The surface that this minibinder covers on the FAD assembly factor SdhE, from Gammaproteobacteria, is built around a short helix and the loops at either end of it, with hydrophobic side chains lying among charged ones. The 71-residue binder meets it with an N-terminal loop and two helices. All the structures and binding outcomes described here are computed, and none has been measured.

The target sequence is: MSSFPEIRWQCRRGMRELDELLTRFLDTKYADSSSDVQDAFVELLKLSDPELVKLLLTPHRSQIEEINNIIDKIKN

The starting binder is: HNPGGIIPFKNARELKNFVLDLYDLLVRRYGMSRRGAEKLMVRMIYEAREDGISDKEIEKLVKEFRRLIHQ

Computed backbone of the complex, before any changes:
């Protein structure tokens, strides 16, 4: 049984590298995260694939603290 | 326009170095197809119009990027 089906659908970007990072966070950390972290993850999923690749697969940063915080949680 | 607040590239030279390094990483480390990685990098270059890189520099960079990865 899959938890959070709408959010899980949005984790499917069609790139194995992104899909694995996003679904790992959803499966292992999302449910136990604060509402602020949960909201940041949902907003992150609205970004484009090039934006997600920059933030998740490179050291490139955001000017937005909450975005950098969720990126760090996903990468770890 | 920049909902992720992503720090803009300073200039076309920085963007060029970034996309060449990332192309190589995607293909060699992550096993992405060369065509898929090329398409993604070209999209990333065009998105850099939002960073203030001119259309002329964008078009020049797309041509140069394609030339360099197809050598």
């Amino acid at each position: 049984m899959s938890s959070f089906p709408e959010i899980r659908w949005q984790c499917r970007r069609g790139m194995r590298e992104l899909d694995e990072l996003l679904t790992r966070f959803l499966d292992t950390k999302y449910a136990d995260s604060s509402s602020d972290v949960q909201d940041a993850f949902v907003e992150l999923l609205k970004l484009s694939d090039p934006e997600l690749v920059k933030l998740l697969l490179t050291p490139h940063r955001s000017q937005i603290e909450e975005i950098n915080n969720i990126i760090d949680k996903i990468k770890n | 326009h920049n909902p992720g607040g992503i720090i803009p590239f300073k200039n076309a030279r920085e963007l060029k170095n970034f996309v060449l390094d990332l192309y190589d990483l995607l293909v060699r480390r992550y096993g992405m197809s060369r065509r898929g990685a090329e398409k993604l990098m070209v999209r990333m270059i065009y998105e850099a119009r939002e960073d203030g890189i001119s259309d002329k520099e964008i078009e020049k960079l797309v041509k140069e990027f394609r030339r360099l990865i197809h050598q």

Each round makes a replacement in the reference, meaning the best design so far, and compares the result with it. The starting binder is the first reference.

Round 1 makes E47A in the binder's second helix, and predicted affinity falls sharply. Binder Glu47 hydrogen-bonds to target Ser48 and rests against target Pro50, whereas alanine keeps no lasting contact. A methyl group can neither accept a hydrogen bond nor reach as far, and either loss may contribute.

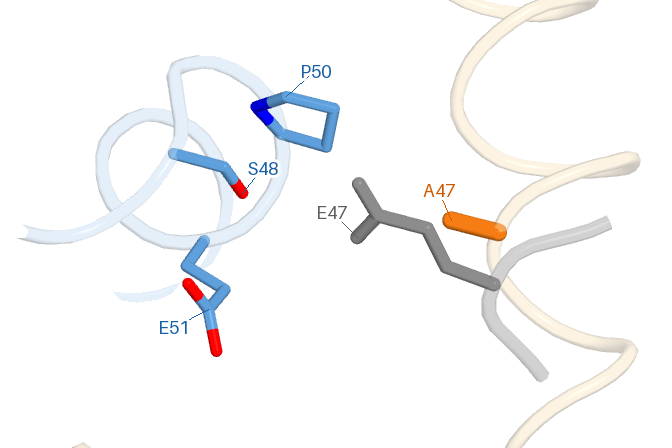
E47A is shown with the old side chain in gray, the new one in orange, and target Ser48, Pro50 and Glu51 in blue. In every panel, a dashed line is a polar contact in that particular model; the discussion ignores those that don't recur across predictions.

With L22A in round 2, predicted affinity is essentially unchanged. Leu22, in the binder's first helix, lies against target Val53 and Thr58, while alanine only grazes Thr58. However, binder Leu25 now meets Thr58, and binder Leu26 meets target Val53 and Leu57. These neighbours may make up for the missing bulk. The reference keeps Leu22.

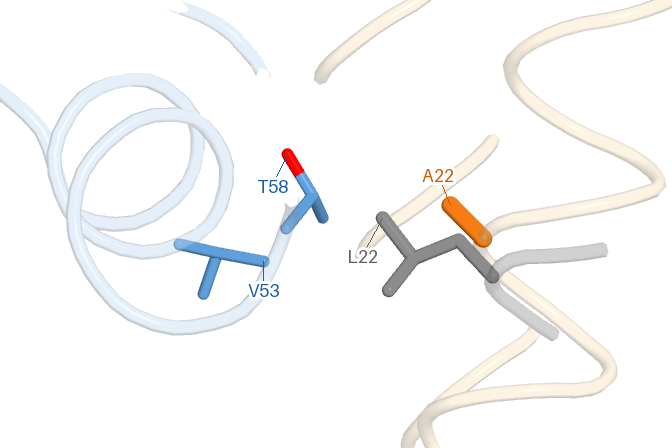
L22A is shown beside target Val53 and Thr58.

Round 3 tries P8L in the binder's N-terminal loop, and predicted affinity falls steeply. Pro8 only brushes target Gln63, yet the leucine variant cannot be placed on the target with confidence. So light a contact does not explain the loss. Proline's ring restricts the backbone, so it may be holding the loop in a shape that fits.

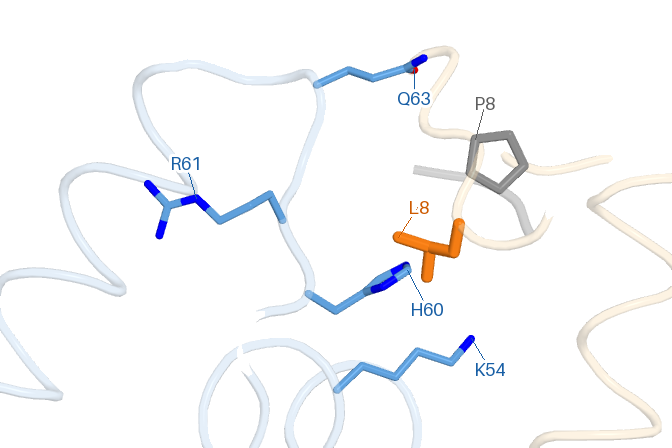
P8L is laid onto the earlier design's pose, near target Lys54, His60, Arg61 and Gln63.

Round 4 brings R13E to the binder's first helix, and predicted affinity rises. Neither arginine nor glutamate holds a contact with the target here, so the contacts offer no explanation. Reversing the charge could alter longer-range electrostatics or favor the helix, since glutamate generally suits a helix's N-terminal end. R13E is carried forward in the new reference.

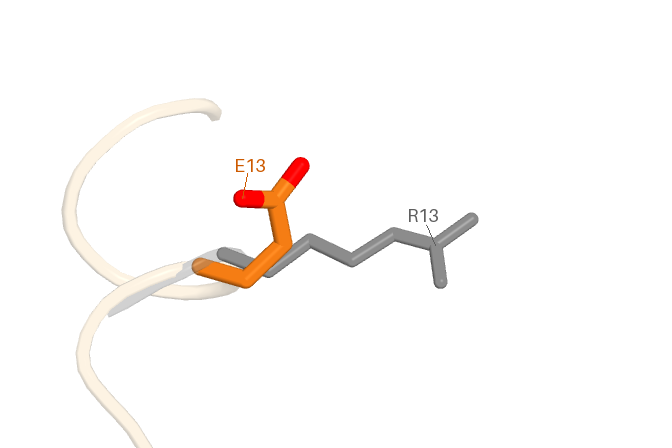
R13E is shown with no target residue near enough to draw.

I6V, in round 5, makes predicted affinity fall. In the binder's loop, Ile6 sits against target Glu51 and Leu55. Valine keeps both partners and adds target Lys54, but touching more residues need not mean fitting better. Being one carbon smaller, it may fill the space beside Leu55 less well. Ile6 stays.

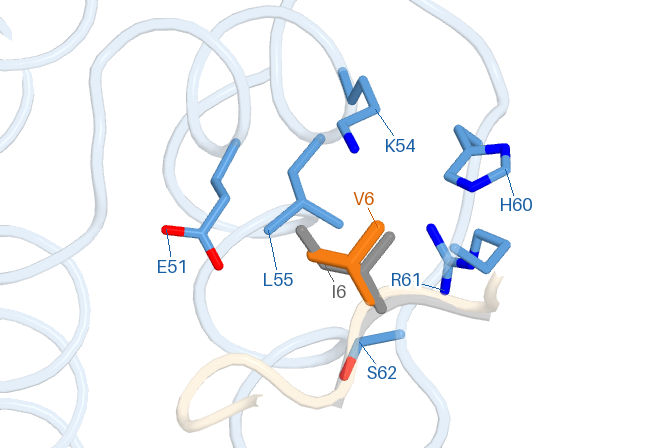
I6V is shown among target Glu51, Lys54, Leu55 and His60 to Ser62.

Round 6 introduces L26F in the first helix, and predicted affinity falls a long way. Binder Leu26 makes only glancing contact with target Leu57, and with phenylalanine no reliable bound arrangement emerges. Light contact does not imply spare room: the rigid ring may crowd the interface or the binder's own helices. The replacement is dropped.

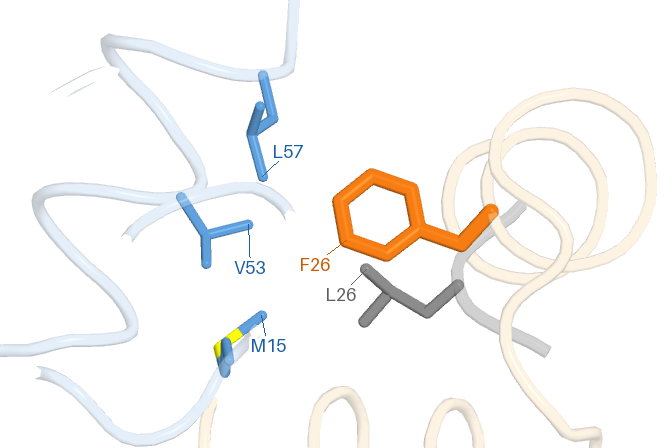
L26F is shown near target Met15, Val53 and Leu57.

In round 7 the replacement is I6M, and predicted affinity falls. Like valine, methionine retains target Glu51 and Leu55 and picks up Lys54. Next door, binder Ile7 loses its backbone hydrogen bonds to target His60 and Arg61, along with its packing against Arg61. The longer, unbranched side chain seems to shift the binder's loop, and the reference is unchanged.

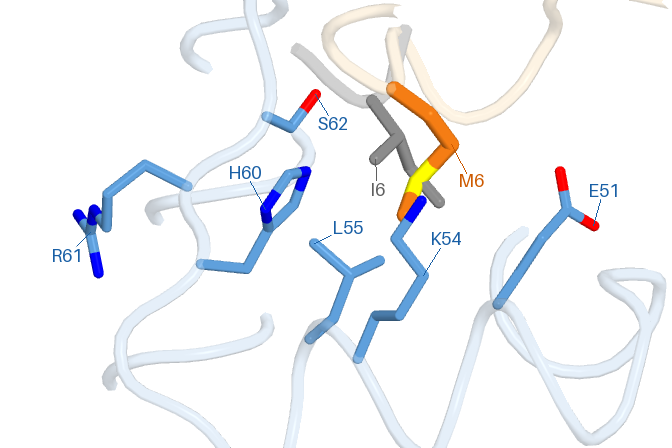
I6M is shown with target Glu51, Lys54, Leu55 and His60 to Ser62.

Round 8 tests F9V, which brings a large fall in predicted affinity. Phe9, in the binder's loop, lies against target Lys54 and His60, and the valine variant has no dependable placement. An aromatic ring offers a broad face to lysine's hydrocarbon stem and histidine's ring, which a small branched side chain probably cannot match.

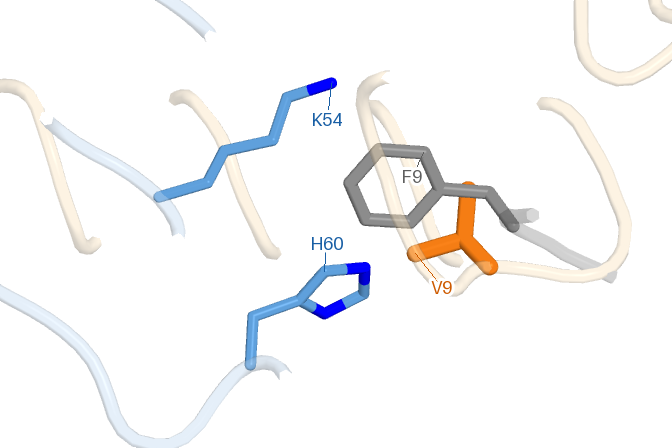
F9V is overlaid on the earlier design's pose, beside target Lys54 and His60.

F9Q follows in round 9, and predicted affinity falls heavily. Glutamine is longer than valine, but it too leaves the binder's position uncertain. Together the two variants suggest that target Lys54 and His60 call for more than hydrophobicity or reach alone, perhaps the ring itself. The reference retains Phe9.

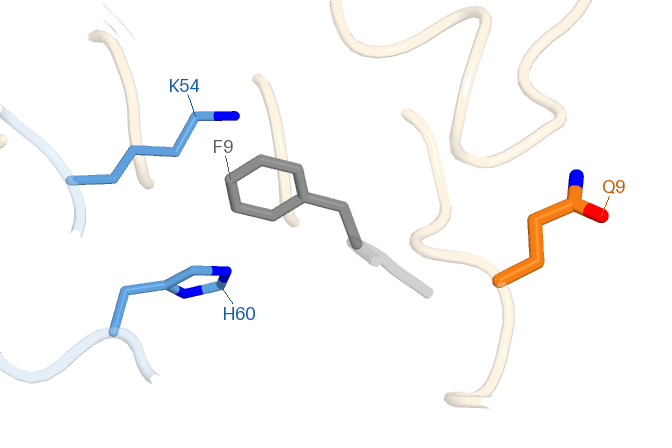
F9Q is laid onto the earlier design's pose, next to target Lys54 and His60.

With L26W in round 10, predicted affinity falls far below that of the reference. Where binder Leu26 skims target Leu57, tryptophan yields no trustworthy model of the complex. Both aromatic replacements behave alike, which strengthens the inference that space is limited here. Leu26 remains.

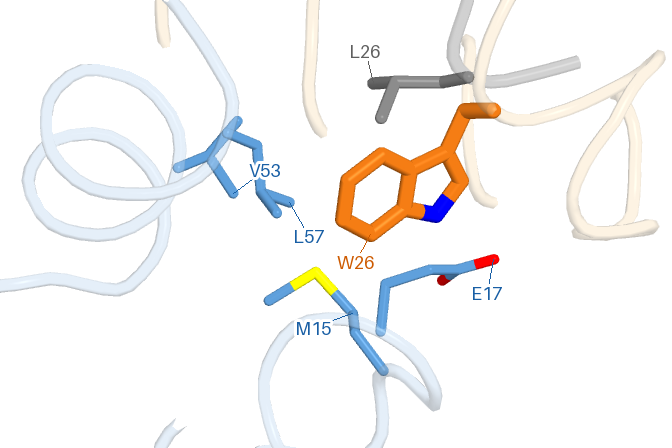
L26W is shown near target Met15, Glu17, Val53 and Leu57.

Round 11 places L40R in the second helix, and predicted affinity falls sharply. Binder Leu40 nestles among target Met15, Asp49, Pro50 and Val53, while the arginine variant cannot be positioned reliably. Asp49 might look like a partner for a positive charge, but the rest of the patch is nonpolar, and burying arginine there is probably costly. Leu40 is kept.

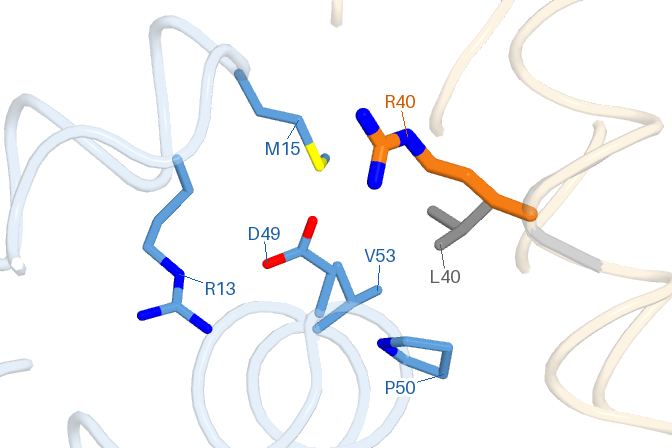
L40R is overlaid on the earlier design's pose, with target Arg13, Met15, Asp49, Pro50 and Val53.

Round 12 applies E47A to the reference that now carries R13E, and the fall in predicted affinity is again large. Binder Glu47 lies near the like charge of target Glu51, so alanine could relieve some repulsion, but it gives up the hydrogen bond to target Ser48 and the contact with Pro50. Farther away, binder Ile6 gains target Lys54, while binder Ile7 loses its backbone bond to target Arg61 and its packing against Arg61 and Ser62. The losses apparently outweigh any relief, and Glu47 stays.

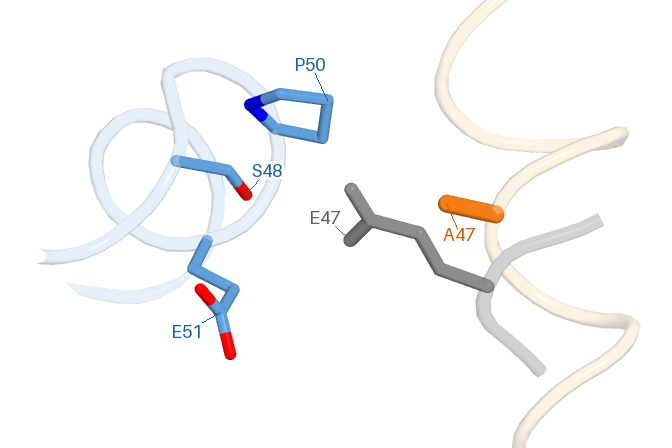
E47A is shown beside target Ser48, Pro50 and Glu51.

Round 13 makes G4L in the binder's loop, and predicted affinity rises. Gly4 offers only a backbone hydrogen bond to target Ser62. Leucine preserves it and extends a side chain onto target Glu43, Leu44, Leu47 and Ile67, while binder Ile6 trades target Glu51 for Leu47. Covering this largely hydrophobic patch without sacrificing the backbone bond is the likely source of the gain. The reference now carries R13E+G4L.

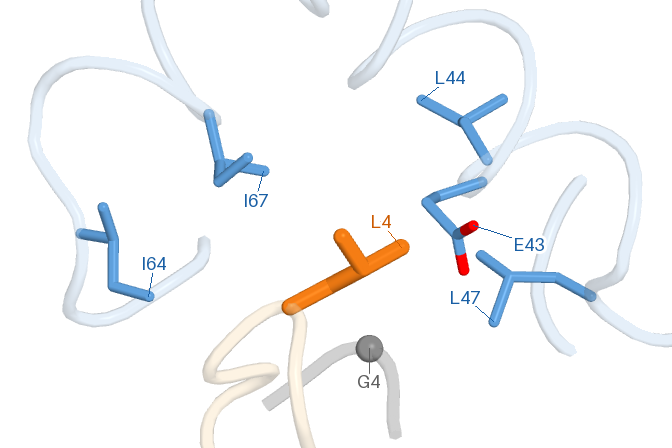
G4L is shown with target Glu43, Leu44, Leu47, Ile64 and Ile67.

After I6L in round 14, predicted affinity falls steeply. Binder Ile6 touches target Leu47 and Leu55, but leucine keeps only Leu55. Binder Leu4 also loses target Glu43 and Leu44, and binder Gly5 loses its backbone bond to target Ser62. A new salt bridge between binder Arg43 and target Asp49 evidently does not compensate. Moving the side chain's branch one carbon outward appears to unsettle the loop, so Ile6 is retained.

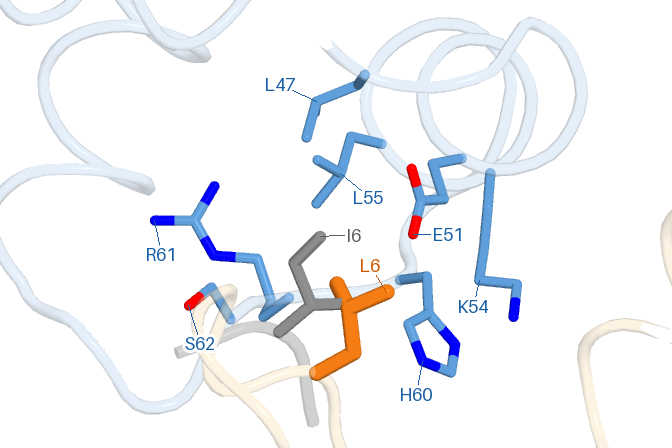
I6L is shown among target Leu47, Glu51, Lys54, Leu55 and His60 to Ser62.

D21N, in round 15, leaves predicted affinity about level. This position in the binder's first helix has no persistent target contact as either aspartate or asparagine, which fits with its charge mattering little. The reference stands.

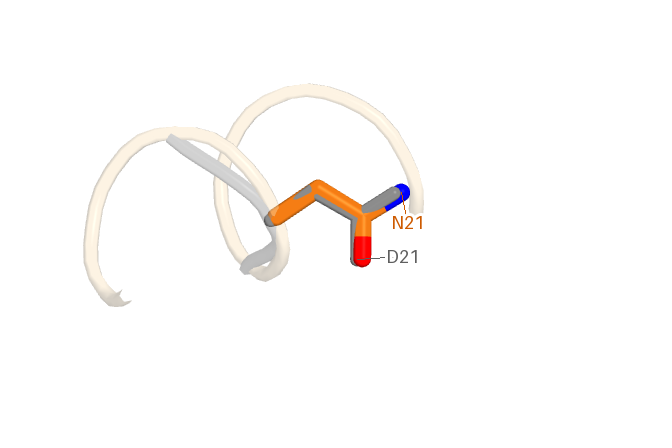
D21N is shown with no target residue in drawing range.

Round 16 tries K39E in the binder's second helix, and predicted affinity holds roughly steady. Although adjacent to binder Leu40, neither lysine nor glutamate engages the target consistently. The replacement is not adopted.

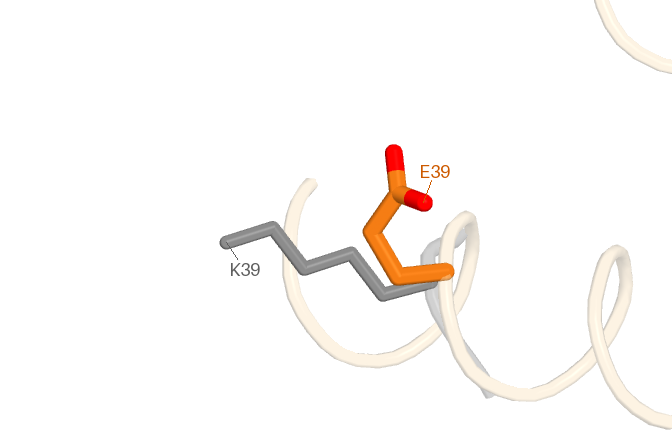
K39E is shown without target residues, as none is close enough.

In round 17, K56E in the binder's third helix makes no appreciable difference to predicted affinity. Neither side chain has a stable target partner, and Lys56 stays. Taken with K39E, this suggests that the gain from R13E is not simply a reward for a more negative binder.

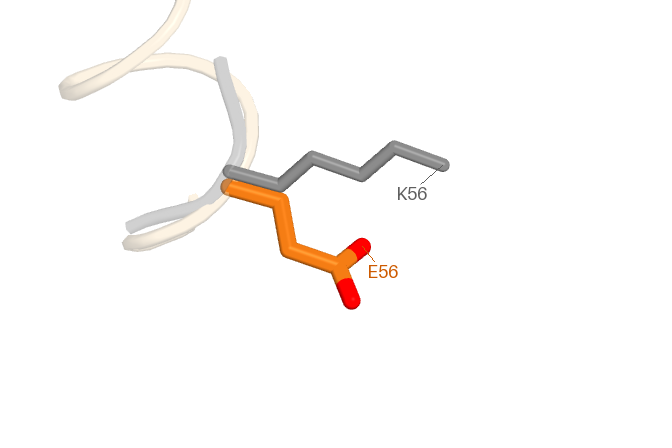
K56E is shown with no target residue close enough to include.

Round 18 puts I7E in the binder's loop, and predicted affinity falls. Ile7 makes backbone hydrogen bonds to target His60 and Arg61 and lies along Arg61, Ser62 and Gln63. Glutamate keeps the bonds but packs against His60 instead. Since the backbone links survive, the loss probably comes from exchanging a well-seated nonpolar side chain for a charged one. The reference keeps Ile7.

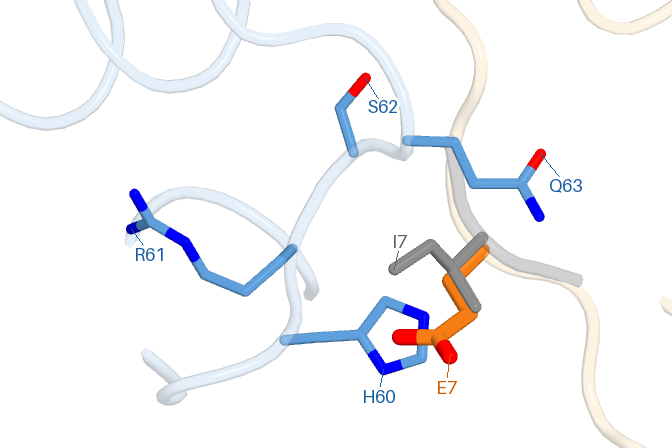
I7E is shown with target His60, Arg61, Ser62 and Gln63.

The best design overall is R13E+G4L, with a confidently modelled interface and a predicted affinity far above that of the start.

Its sequence is: HNPLGIIPFKNAEELKNFVLDLYDLLVRRYGMSRRGAEKLMVRMIYEAREDGISDKEIEKLVKEFRRLIHQ

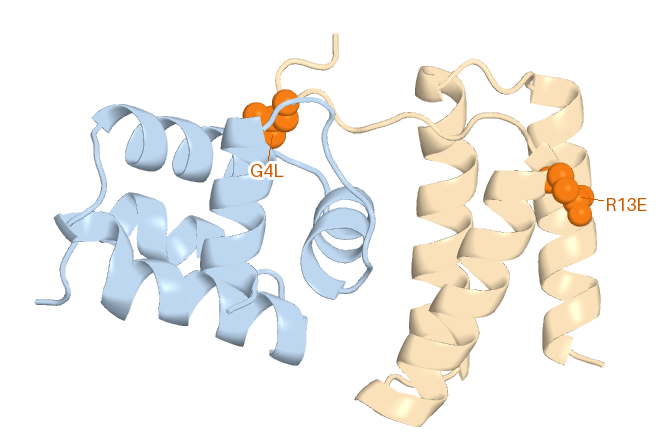
The whole final complex is shown with the target in pale blue, the binder in pale orange, and the side chains changed by R13E+G4L as orange spheres.

Against SdhE, the predictions favor a binder loop whose backbone, at positions 4, 5 and 7, hydrogen-bonds along target His60 to Gln63. On that loop they favor leucine at 4 for the patch around target Leu44, Leu47 and Ile67, isoleucine at 6 and 7, proline at 8, and phenylalanine at 9 against target Lys54 and His60. In the binder's helices, they favor nonpolar Leu40 over target Met15, Pro50 and Val53, and a hydrogen-bonding Glu47 beside target Ser48. Binder Glu13 is also preferred, for reasons the contacts do not reveal.

The replacements tried at binder positions 21, 22, 39 and 56 are predicted to matter little. The changes to avoid, on the same computed evidence, are aromatic bulk at 26, arginine at 40, glutamate at 7, trimming Glu47 to alanine, and giving up the ring of Pro8 or Phe9. At position 6, even close hydrophobic relatives of isoleucine lower predicted affinity, so the shape of the side chain appears to count as well as its chemistry.